Mutating a Minibinder Against a SnoaL-like Protein

The target is a SnoaL-like domain-containing protein from Hyphomicrobiales.

Target sequence: MSLDASGFDQAVEEYHLALDEFMKGNPAPAKKLFSQRDDVTLGNPFGPFAHGWKQVVETMEQAASNYRDGDASGFENIAKCVTSELAYIVEVERLRSKVGGRSDVTPLALRATSVFRPEDGLWKIVHRHADPITTAQPADSVLR

Starting binder, 91 residues: SEVKERISKQADRLDAYGEKALKSSDLSDDQKERLFDLLNSSKENVSDLLGSLNELSVEQAEFDFRYIVLKFKNVFGDNPEFDKFVEELFQ

Backbone model:
């Protein structure tokens, strides 16, 4: 089991490659990296949190259907923490895609937190939270 | 700048590697289509990266370019020849 920083860096690389595929509408690589246990969670930009493998898979498939013909162009690391029991990254993800049926590839940026846990010798994602709030917003933007 | 010249030369070598692979009989038609698309998108990403160097640290610029190269694993998979190319590219 590679639980050191080198093994975690490899898991993050696989995750970054999976996000590139996700921008093409292909969620399969990302599904392989998520935990399949009941405590997995996902909060993506398109809706409320998903909890448990079944909801998380459905949420990923719905989200991937909003993306076509894109790629991930880069990642800005804000923070990283690795322990033997849990690791996380905080990033700004720079992405491009045909979003929501649009005909043009348009850039988007997400701030994201991804939390990983060792499962059977592999780093698995147990939580992802991502949203498009990458620039300052007026105070009333927090209101519904 | 030294960073701009180095990345530009490395990108030319990546392009040459990918274009040679497109002519290879070792890739399926589907892999060649994916590689063609990747070569086009990587040229766009390199152009954007080089245009943004004034706004990036050297470390971020090098990370971004290494990620552009890493994306070729989506076509080549676990490929020792590609792994060796990557090692030499960043030597």
């Amino acid at each position: 089991m590679s639980l050191d920083a080198s093994g975690f860096d490899q898991a993050v690389e696989e995750y970054h490659l999976a996000l590139d595929e996700f921008m093409k509408g292909n969620p399969a690589p990302a599904k392989k990296l998520f935990s399949q246990r009941d405590d997995v969670t996902l909060g993506n930009p398109f809706g409320p949190f998903a909890h448990g493998w079944k909801q998380v898979v459905e949420t990923m498939e719905q989200a991937a259907s909003n993306y076509r013909d894109g790629d991930a162009s880069g990642f800005e690391n804000i923070a990283k923490c690795v322990t033997s029991e849990l690791a996380y990254i905080v990033e700004v993800e720079r992405l491009r895609s045909k979003v929501g049926g649009r005909s043009d590839v348009t850039p988007l940026a997400l701030r994201a937190t991804s939390v990983f846990r060792p499962e059977d010798g592999l780093w698995k994602i147990v939580h992802r939270h991502a949203d498009p709030i990458t620039t300052a917003q007026p105070a009333d933007s927090v209101l519904r | 700048s030294e960073v701009k010249e180095r990345i530009s030369k490395q990108a030319d070598r990546l392009d040459a590697y990918g274009e040679k692979a497109l002519k290879s009989s070792d890739l399926s038609d589907d892999q060649k289509e994916r590689l063609f698309d990747l070569l086009n998108s990587s040229k766009e990403n390199v152009s954007d990266l080089l245009g943004s160097l004034n706004e990036l640290s050297v470390e971020q610029a090098e990370f971004d370019f290494r990620y552009i190269v890493l994306k070729f694993k989506n076509v080549f998979g676990d490929n020792p020849e590609f792994d060796k190319f990557v090692e030499e590219l960043f030597q």

The target's site spans a helical face bearing Glu13, His16, Leu17 and Asp20, and strands bearing Asp71 through Asn77, Arg94 and Arg96. The binder meets it with helices 2 and 3. All structures and binding outcomes here are predicted, not measured.

Each design mutates the reference, meaning the best binder so far. Mutations are carried forward only when a design becomes the new reference.

Design 1. Ile68, on helix 3, has no steady contact with the target. Does Ile68→Gln help or harm binding? Prediction: It helps, and this becomes the reference. Gln68 hydrogen-bonds to the backbone of target Ser73, and binder Asn45 also gains a bond to that serine, though binder Leu70 loses packing. The amide probably satisfies a strand edge that isoleucine cannot.

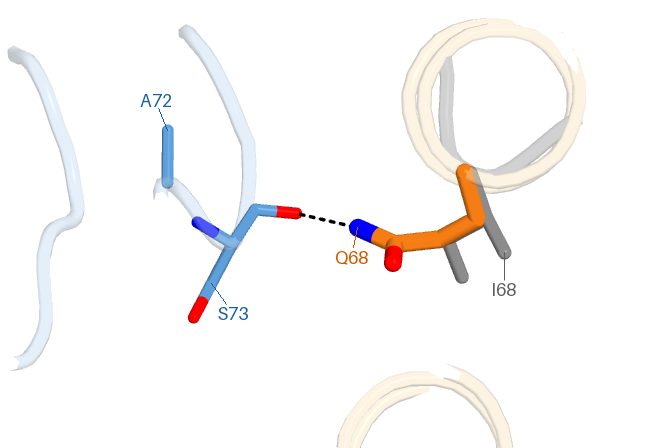
Ile68→Gln beside target Ala72 and Ser73, with the old side chain gray, the new one orange and target residues blue. Each close-up shows one of several predicted models, with close polar atoms joined by dashes; the discussion ignores those that don't recur across predictions.

Design 2. Asp64, on helix 3, only grazes target Gly74 and Phe75 in the reference. True or false: Asp64→Phe loosens binding. Prediction: True, by a wide margin. No reliable binding pose emerges, so there are no new contacts to explain the loss.

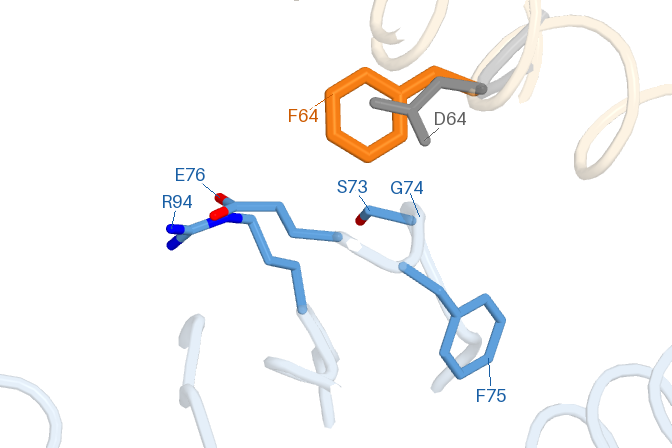
Asp64→Phe, overlaid on the reference pose, with target Ser73 through Glu76 and Arg94.

Design 3. Glu44, on helix 2, forms a salt bridge with target Arg96. Asn74, on helix 3, hydrogen-bonds to the target's Asp20 and Leu17 backbone and rests against its Glu21. How does Glu44→Tyr + Asn74→Ala compare with the reference? Prediction: It binds far worse, with no dependable pose. Losing polar contacts on both helices is a plausible cause, but neither mutation can be singled out.

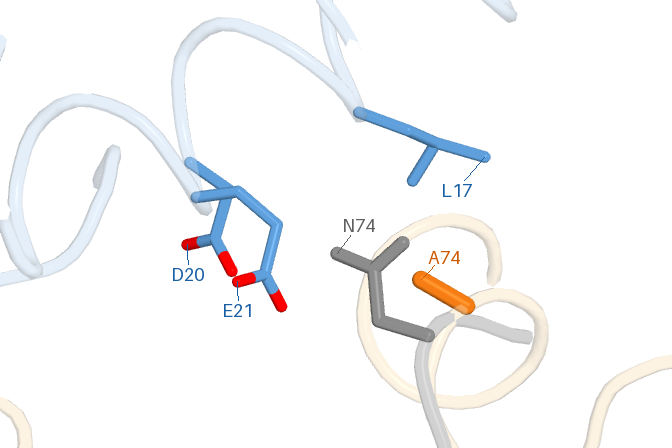
Asn74→Ala, overlaid on the reference pose, with target Leu17, Asp20 and Glu21.

Design 4. Ser41, on helix 2, brushes target Asp71 and Arg96, while Phe63, on helix 3, lies against target Phe75. Does Ser41→Asn + Phe63→Leu help or harm? Prediction: Neither, really, and the reference stays. Asn41 meets target Asp71, but Leu63 makes no lasting contact. Binder Asp64 pairs with target Arg94 and binder Leu70 regains its packing, while other contacts with target Leu17 disappear. Gains and losses may cancel.

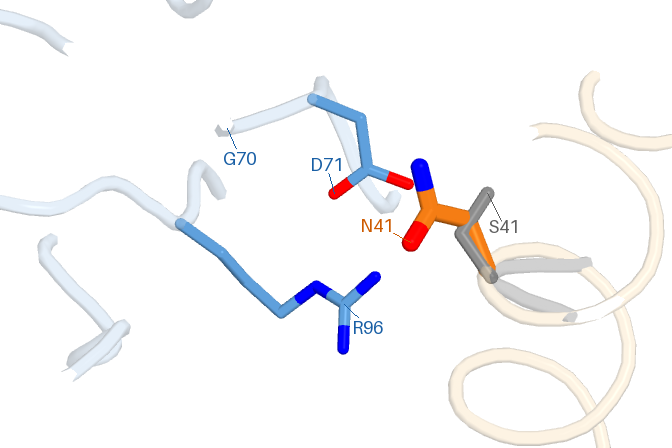
Ser41→Asn with target Gly70, Asp71 and Arg96.

Design 5. Tyr67, on helix 3, nestles among target His16, Ala72, Ser73 and Phe75 and hydrogen-bonds to that histidine's backbone. True or false: the Tyr67→Glu design binds less tightly than the reference. Prediction: True, far less tightly. The binder cannot be placed with confidence. This largely nonpolar patch probably needs a ring and accommodates a charge poorly.

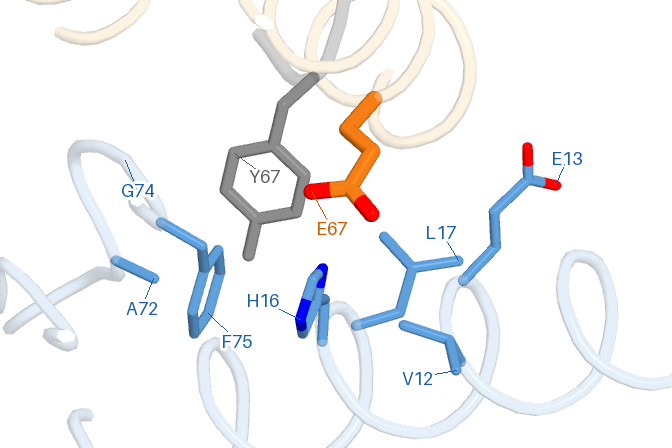
Tyr67→Glu with target residues including His16, Leu17, Ala72 and Phe75.

Design 6. On helix 3, Gln60 hydrogen-bonds to the backbone of target Phe75 and leans on target Glu76, while Leu70 skims target Glu13 and Leu17. Following Gln60→Arg + Leu70→Tyr, how does binding compare? Prediction: It is far worse, and the pose is uncertain. Either larger side chain might fit badly, and their effects cannot be separated.

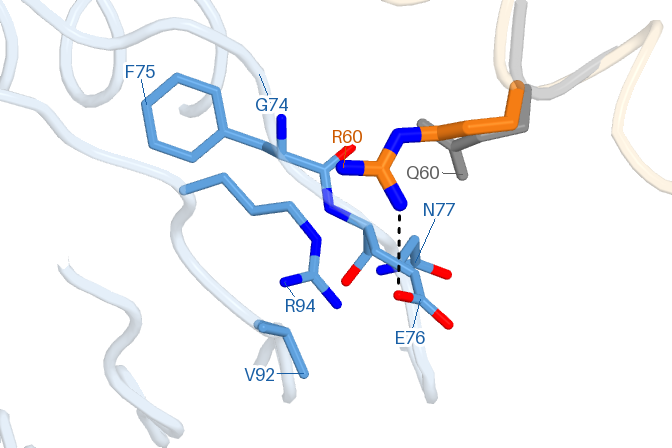
Gln60→Arg with target residues including Phe75, Glu76 and Arg94.

Design 7. Asp64 lightly touches target Gly74 and Phe75, as Leu70 does target Glu13 and Leu17. Is Asp64→Ser + Leu70→Lys helpful or harmful? Prediction: Very harmful, leaving no convincing complex. Such faint original contacts do not explain so large a loss.

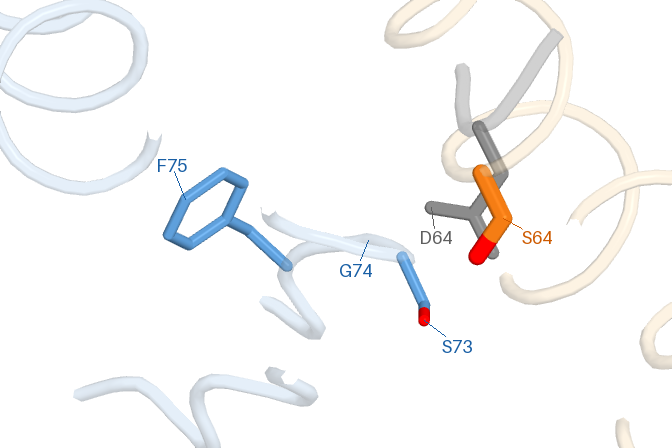
Asp64→Ser with target Ser73, Gly74 and Phe75.

Design 8. Lys71, on helix 3, forms salt bridges with target Asp20 and Asp71, hydrogen-bonds to the backbone of target Ala72 and lies along target Leu17. True or false: Lys71→Met weakens binding. Prediction: True, severely. No trustworthy pose remains. Methionine has similar length but no charge, which suggests that the ammonium group between the two aspartates is what matters.

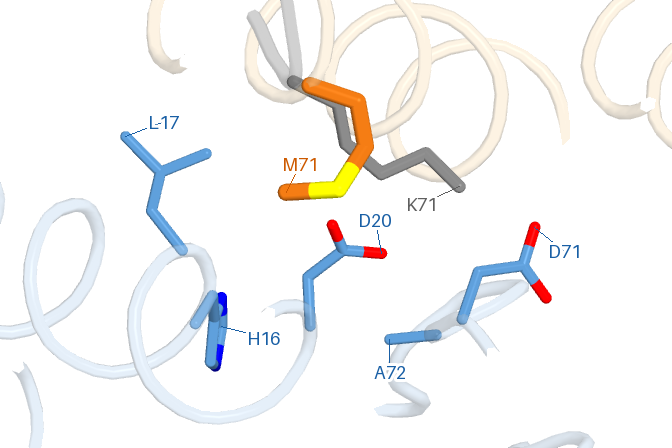
Lys71→Met, overlaid on the reference pose, with target His16, Leu17, Asp20, Asp71 and Ala72.

Design 9. Asp64 just reaches target Gly74 and Phe75, and Leu70 just reaches target Glu13 and Leu17. How does Asp64→Thr + Leu70→Val fare against the reference? Prediction: It binds far worse and has no settled pose. Both new residues are beta-branched, which may destabilize helix 3.

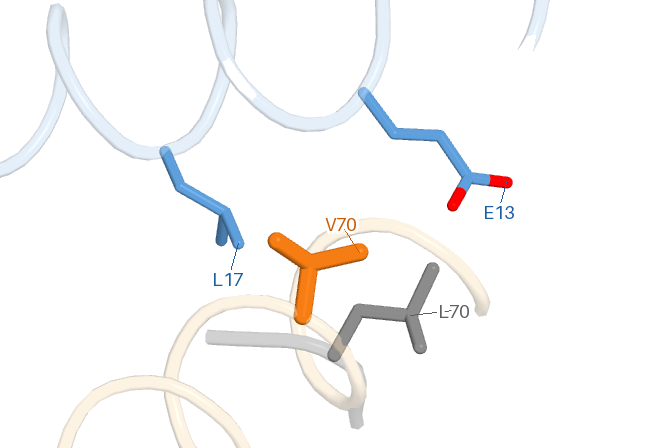
Leu70→Val, overlaid on the reference pose, with target Glu13 and Leu17.

Design 10. Lys73, on helix 3, rests on target Leu17, and Asp64 grazes target Gly74 and Phe75. Does Asp64→Ala + Lys73→Glu help or harm? Prediction: It harms binding greatly, and no clear pose is found. A glutamate near the target's acidic helix may be repelled, though the alanine could also contribute.

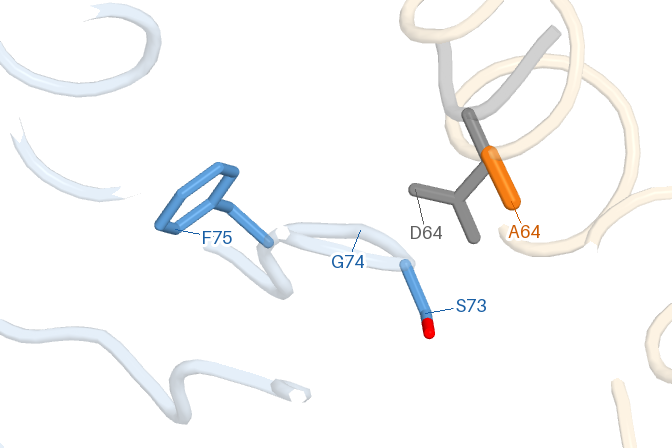
Asp64→Ala with target Ser73, Gly74 and Phe75.

Design 11. Gln60 and Gln68 hydrogen-bond to the target backbone at Phe75 and Ser73, respectively. True or false: Gln60→Arg + Gln68→Thr gives weaker binding. Prediction: True, much weaker. Both backbone bonds vanish, as do binder Asn45's bonds to target Asp71 and Ser73. Arg60 pairs with target Glu76 but sits near the like charge of target Arg94. The new salt bridge apparently cannot repay these costs.

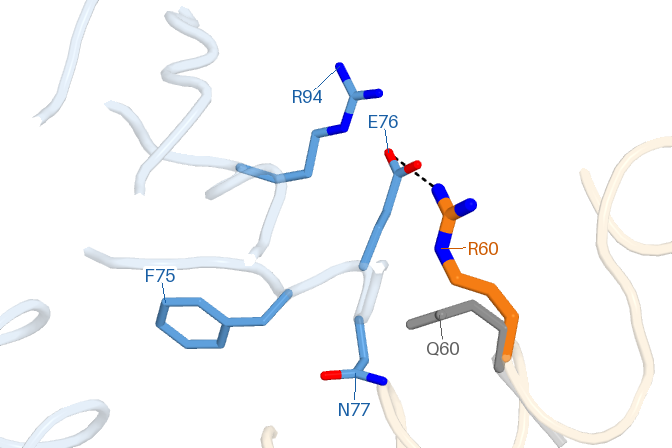
Gln60→Arg with target Phe75, Glu76, Asn77 and Arg94.

Design 12. Gln60 contacts target Phe75 and Glu76, while Leu70 brushes target Glu13 and Leu17. After Gln60→Glu + Leu70→Val, how does binding compare? Prediction: It is far worse, without a credible pose. Glu60 cannot donate glutamine's hydrogen bond and may repel target Glu76, but valine, also present in design 9, could be responsible.

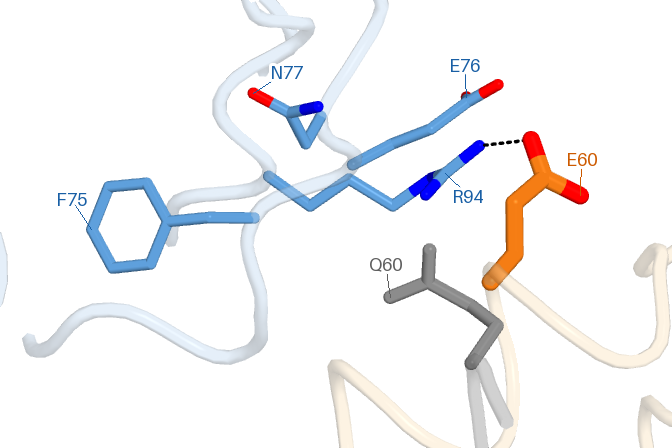
Gln60→Glu with target Phe75, Glu76, Asn77 and Arg94.

Design 13. Phe63 lies against target Phe75. Tyr67 sits among target His16, Ala72, Ser73 and Phe75, bonding to the histidine's backbone. Does Phe63→Gly + Tyr67→Phe help or harm? Prediction: It helps, and both mutations join the reference. Gly63 has no steady contact, while Phe67 fits against target His16, Leu17, Ala72 and Phe75. Binder Leu70 settles onto target Glu13 and Leu17, and binder Gln68 adds a bond to target Ala72's backbone, although binder Gln60 loses its backbone bond. Less bulk may let helix 3 seat better, but the credit belongs to the pair.

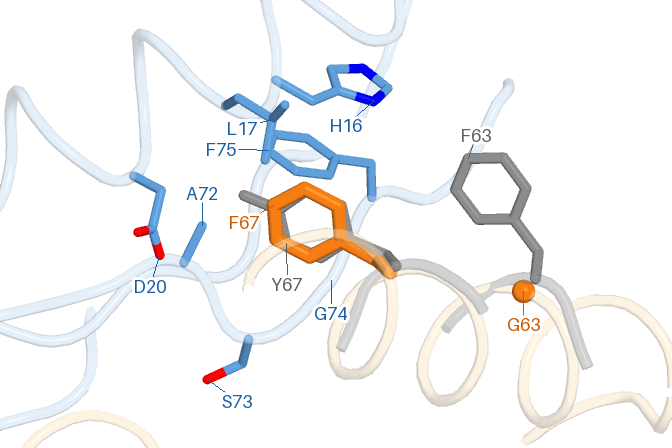
Phe63→Gly + Tyr67→Phe with target His16, Leu17, Asp20 and Ala72 through Phe75.

Design 14. Asn45, on helix 2, hydrogen-bonds to target Asp71, Ser73 and Arg96, while Asn74 now only skims target Leu17, Asp20 and Glu21. True or false: Asn45→Asp + Asn74→Arg loosens binding. Prediction: True, greatly. Asp45 forms a salt bridge with target Arg96, and Arg74 with target Glu14. However, Asp45 also sits close to target Asp71, and that repulsion, with the lost hydrogen bonds, may outweigh the gains.

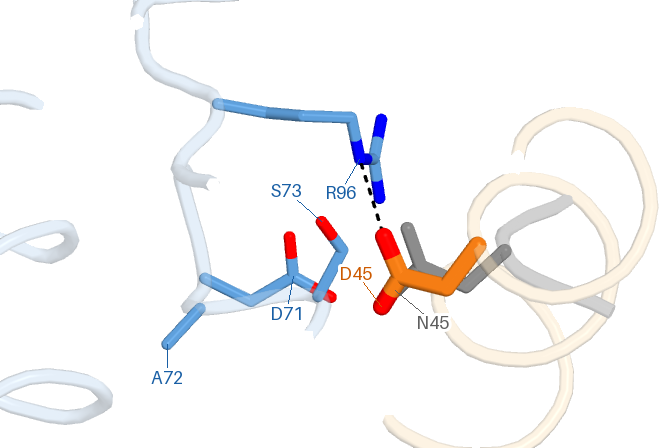
Asn45→Asp with target Asp71, Ala72, Ser73 and Arg96.

Design 15. Asn45 links target Asp71, Ser73 and Arg96 through hydrogen bonds. How does Asn45→Leu compare with the reference? Prediction: It binds worse. Leu45 scarcely reaches target Ser73, and binder Asp64 and Gln68 lose their bonds to the target backbone. Leucine is close to asparagine in size, so the missing amide is the likely cause.

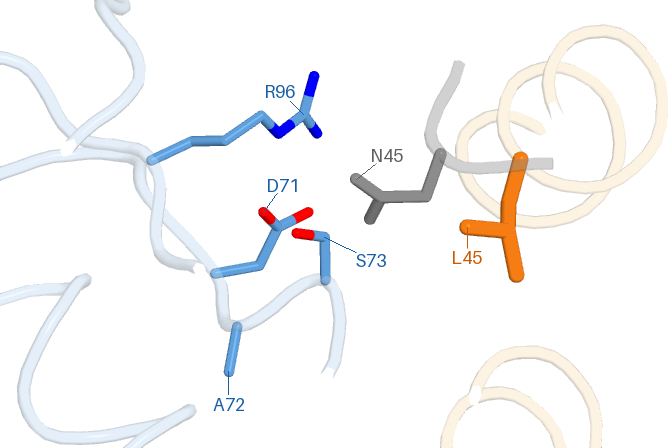
Asn45→Leu with target Asp71, Ala72, Ser73 and Arg96.

Design 16. Asn54, on helix 2, has no stable target contact, whereas Asn45 bonds to target Asp71, Ser73 and Arg96. Does Asn45→Leu + Asn54→Pro help or harm? Prediction: It harms. Leu45 rests on target Ser73, Pro54 finds no partner, and binder Asp64 and Gln68 again lose their backbone bonds. Design 15 suggests that the leucine is enough to explain this.

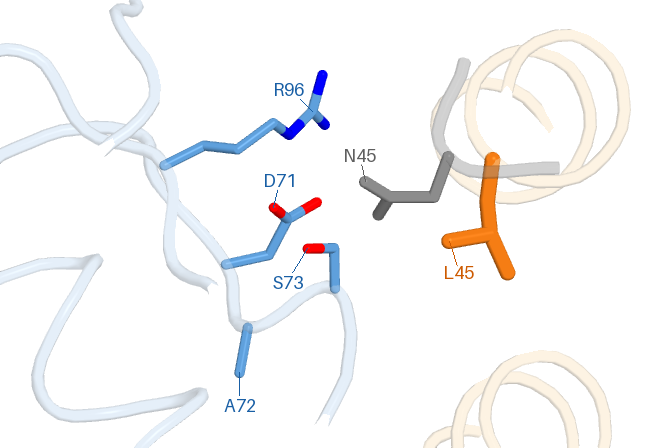
Asn45→Leu beside target Asp71 through Ser73 and Arg96.

Design 17. Neither Asp48, on helix 2, nor Glu59, on helix 3, consistently touches the target. True or false: Asp48→Glu + Glu59→Ser weakens binding. Prediction: False; binding is roughly equal, and the reference stays. Binder Gln60 regains its bond to target Phe75's backbone, but neither new residue engages the target, which probably explains the tolerance.

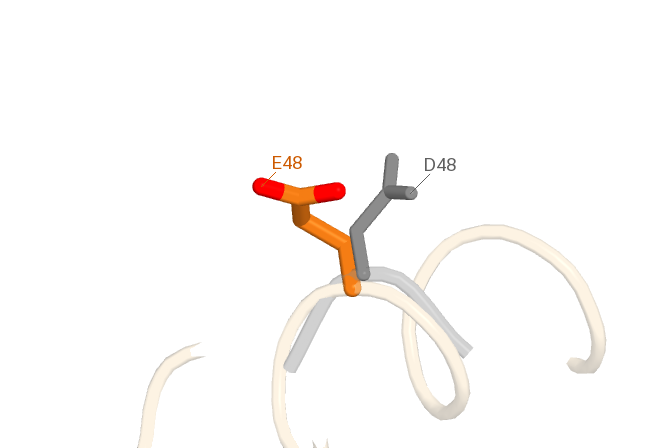
Asp48→Glu, with no target residue near enough to draw.

Design 18. Leu70 now packs against target Glu13 and Leu17. Following Leu70→Trp, how does the binder compare with the reference? Prediction: It binds worse. Trp70 keeps the contact with target Leu17 but loses target Glu13, suggesting that the broad ring fits this spot less well than leucine.

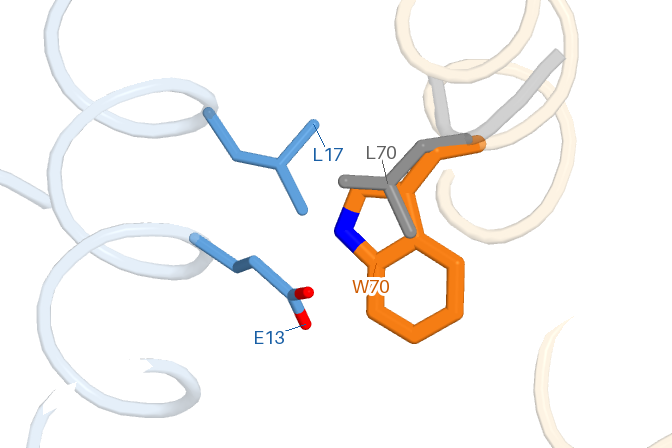
Leu70→Trp with target Glu13 and Leu17.

Design 19. Lys43, on helix 2, has no steady target contact, and Asp64 now hydrogen-bonds to the backbone of target Phe75. Does Lys43→Arg + Asp64→Phe help or harm? Prediction: It helps, and this becomes the reference. Phe64 spreads across target Ser73 through Glu76 and Arg94, and binder Leu56 and Asn74 gain contacts with target Glu76 and Leu17, respectively. Arg43 stays unengaged, so the new packing is a plausible cause, though the mutations are not separated here. Asp64→Phe is strongly disfavored in design 2; perhaps the smaller neighbors Gly63 and Phe67 now make room for it.

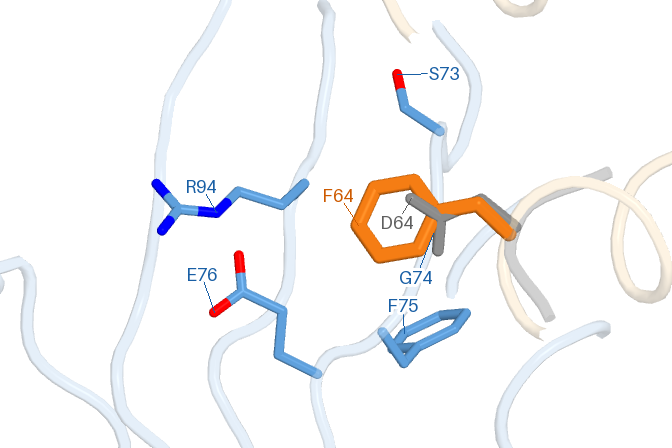
Asp64→Phe with target Ser73 through Glu76 and Arg94.

Design 19 is the best overall. It carries Lys43→Arg + Phe63→Gly + Asp64→Phe + Tyr67→Phe + Ile68→Gln, has a confidently modelled interface and is predicted to bind far better than the starting binder.

Final sequence: SEVKERISKQADRLDAYGEKALKSSDLSDDQKERLFDLLNSSRENVSDLLGSLNELSVEQAEGFFRFQVLKFKNVFGDNPEFDKFVEELFQ

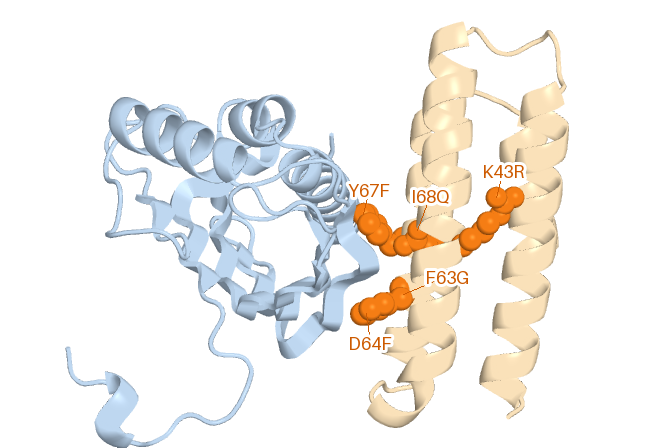
The final complex, with the target pale blue, the binder pale orange and side chains that differ from the start as orange spheres.

Against this target, the predictions favor nonpolar packing from binder helix 3, flanked by well-placed polar groups. They favor an aromatic ring at 67 between target His16 and Phe75, leucine at 70 against the target helix, and phenylalanine at 64 over the strand, the last only in the company of Gly63, Phe67 and Arg43. The ring at binder position 63 appears dispensable, and positions 48 and 59 tolerate the changes tried.

Among polar residues, they favor a positive lysine at 71 between target Asp20 and Asp71, and neutral amides at 45 and 68 beside target Ser73. Keeping binder Gln60 and Glu44 also looks prudent, although both are mutated only in pairs. The predictions argue against removing the charge at 71, putting glutamate at 67, leucine at 45 or tryptophan at 70, and trading the hydrogen bonds along the target strand for salt bridges that lie next to a like charge.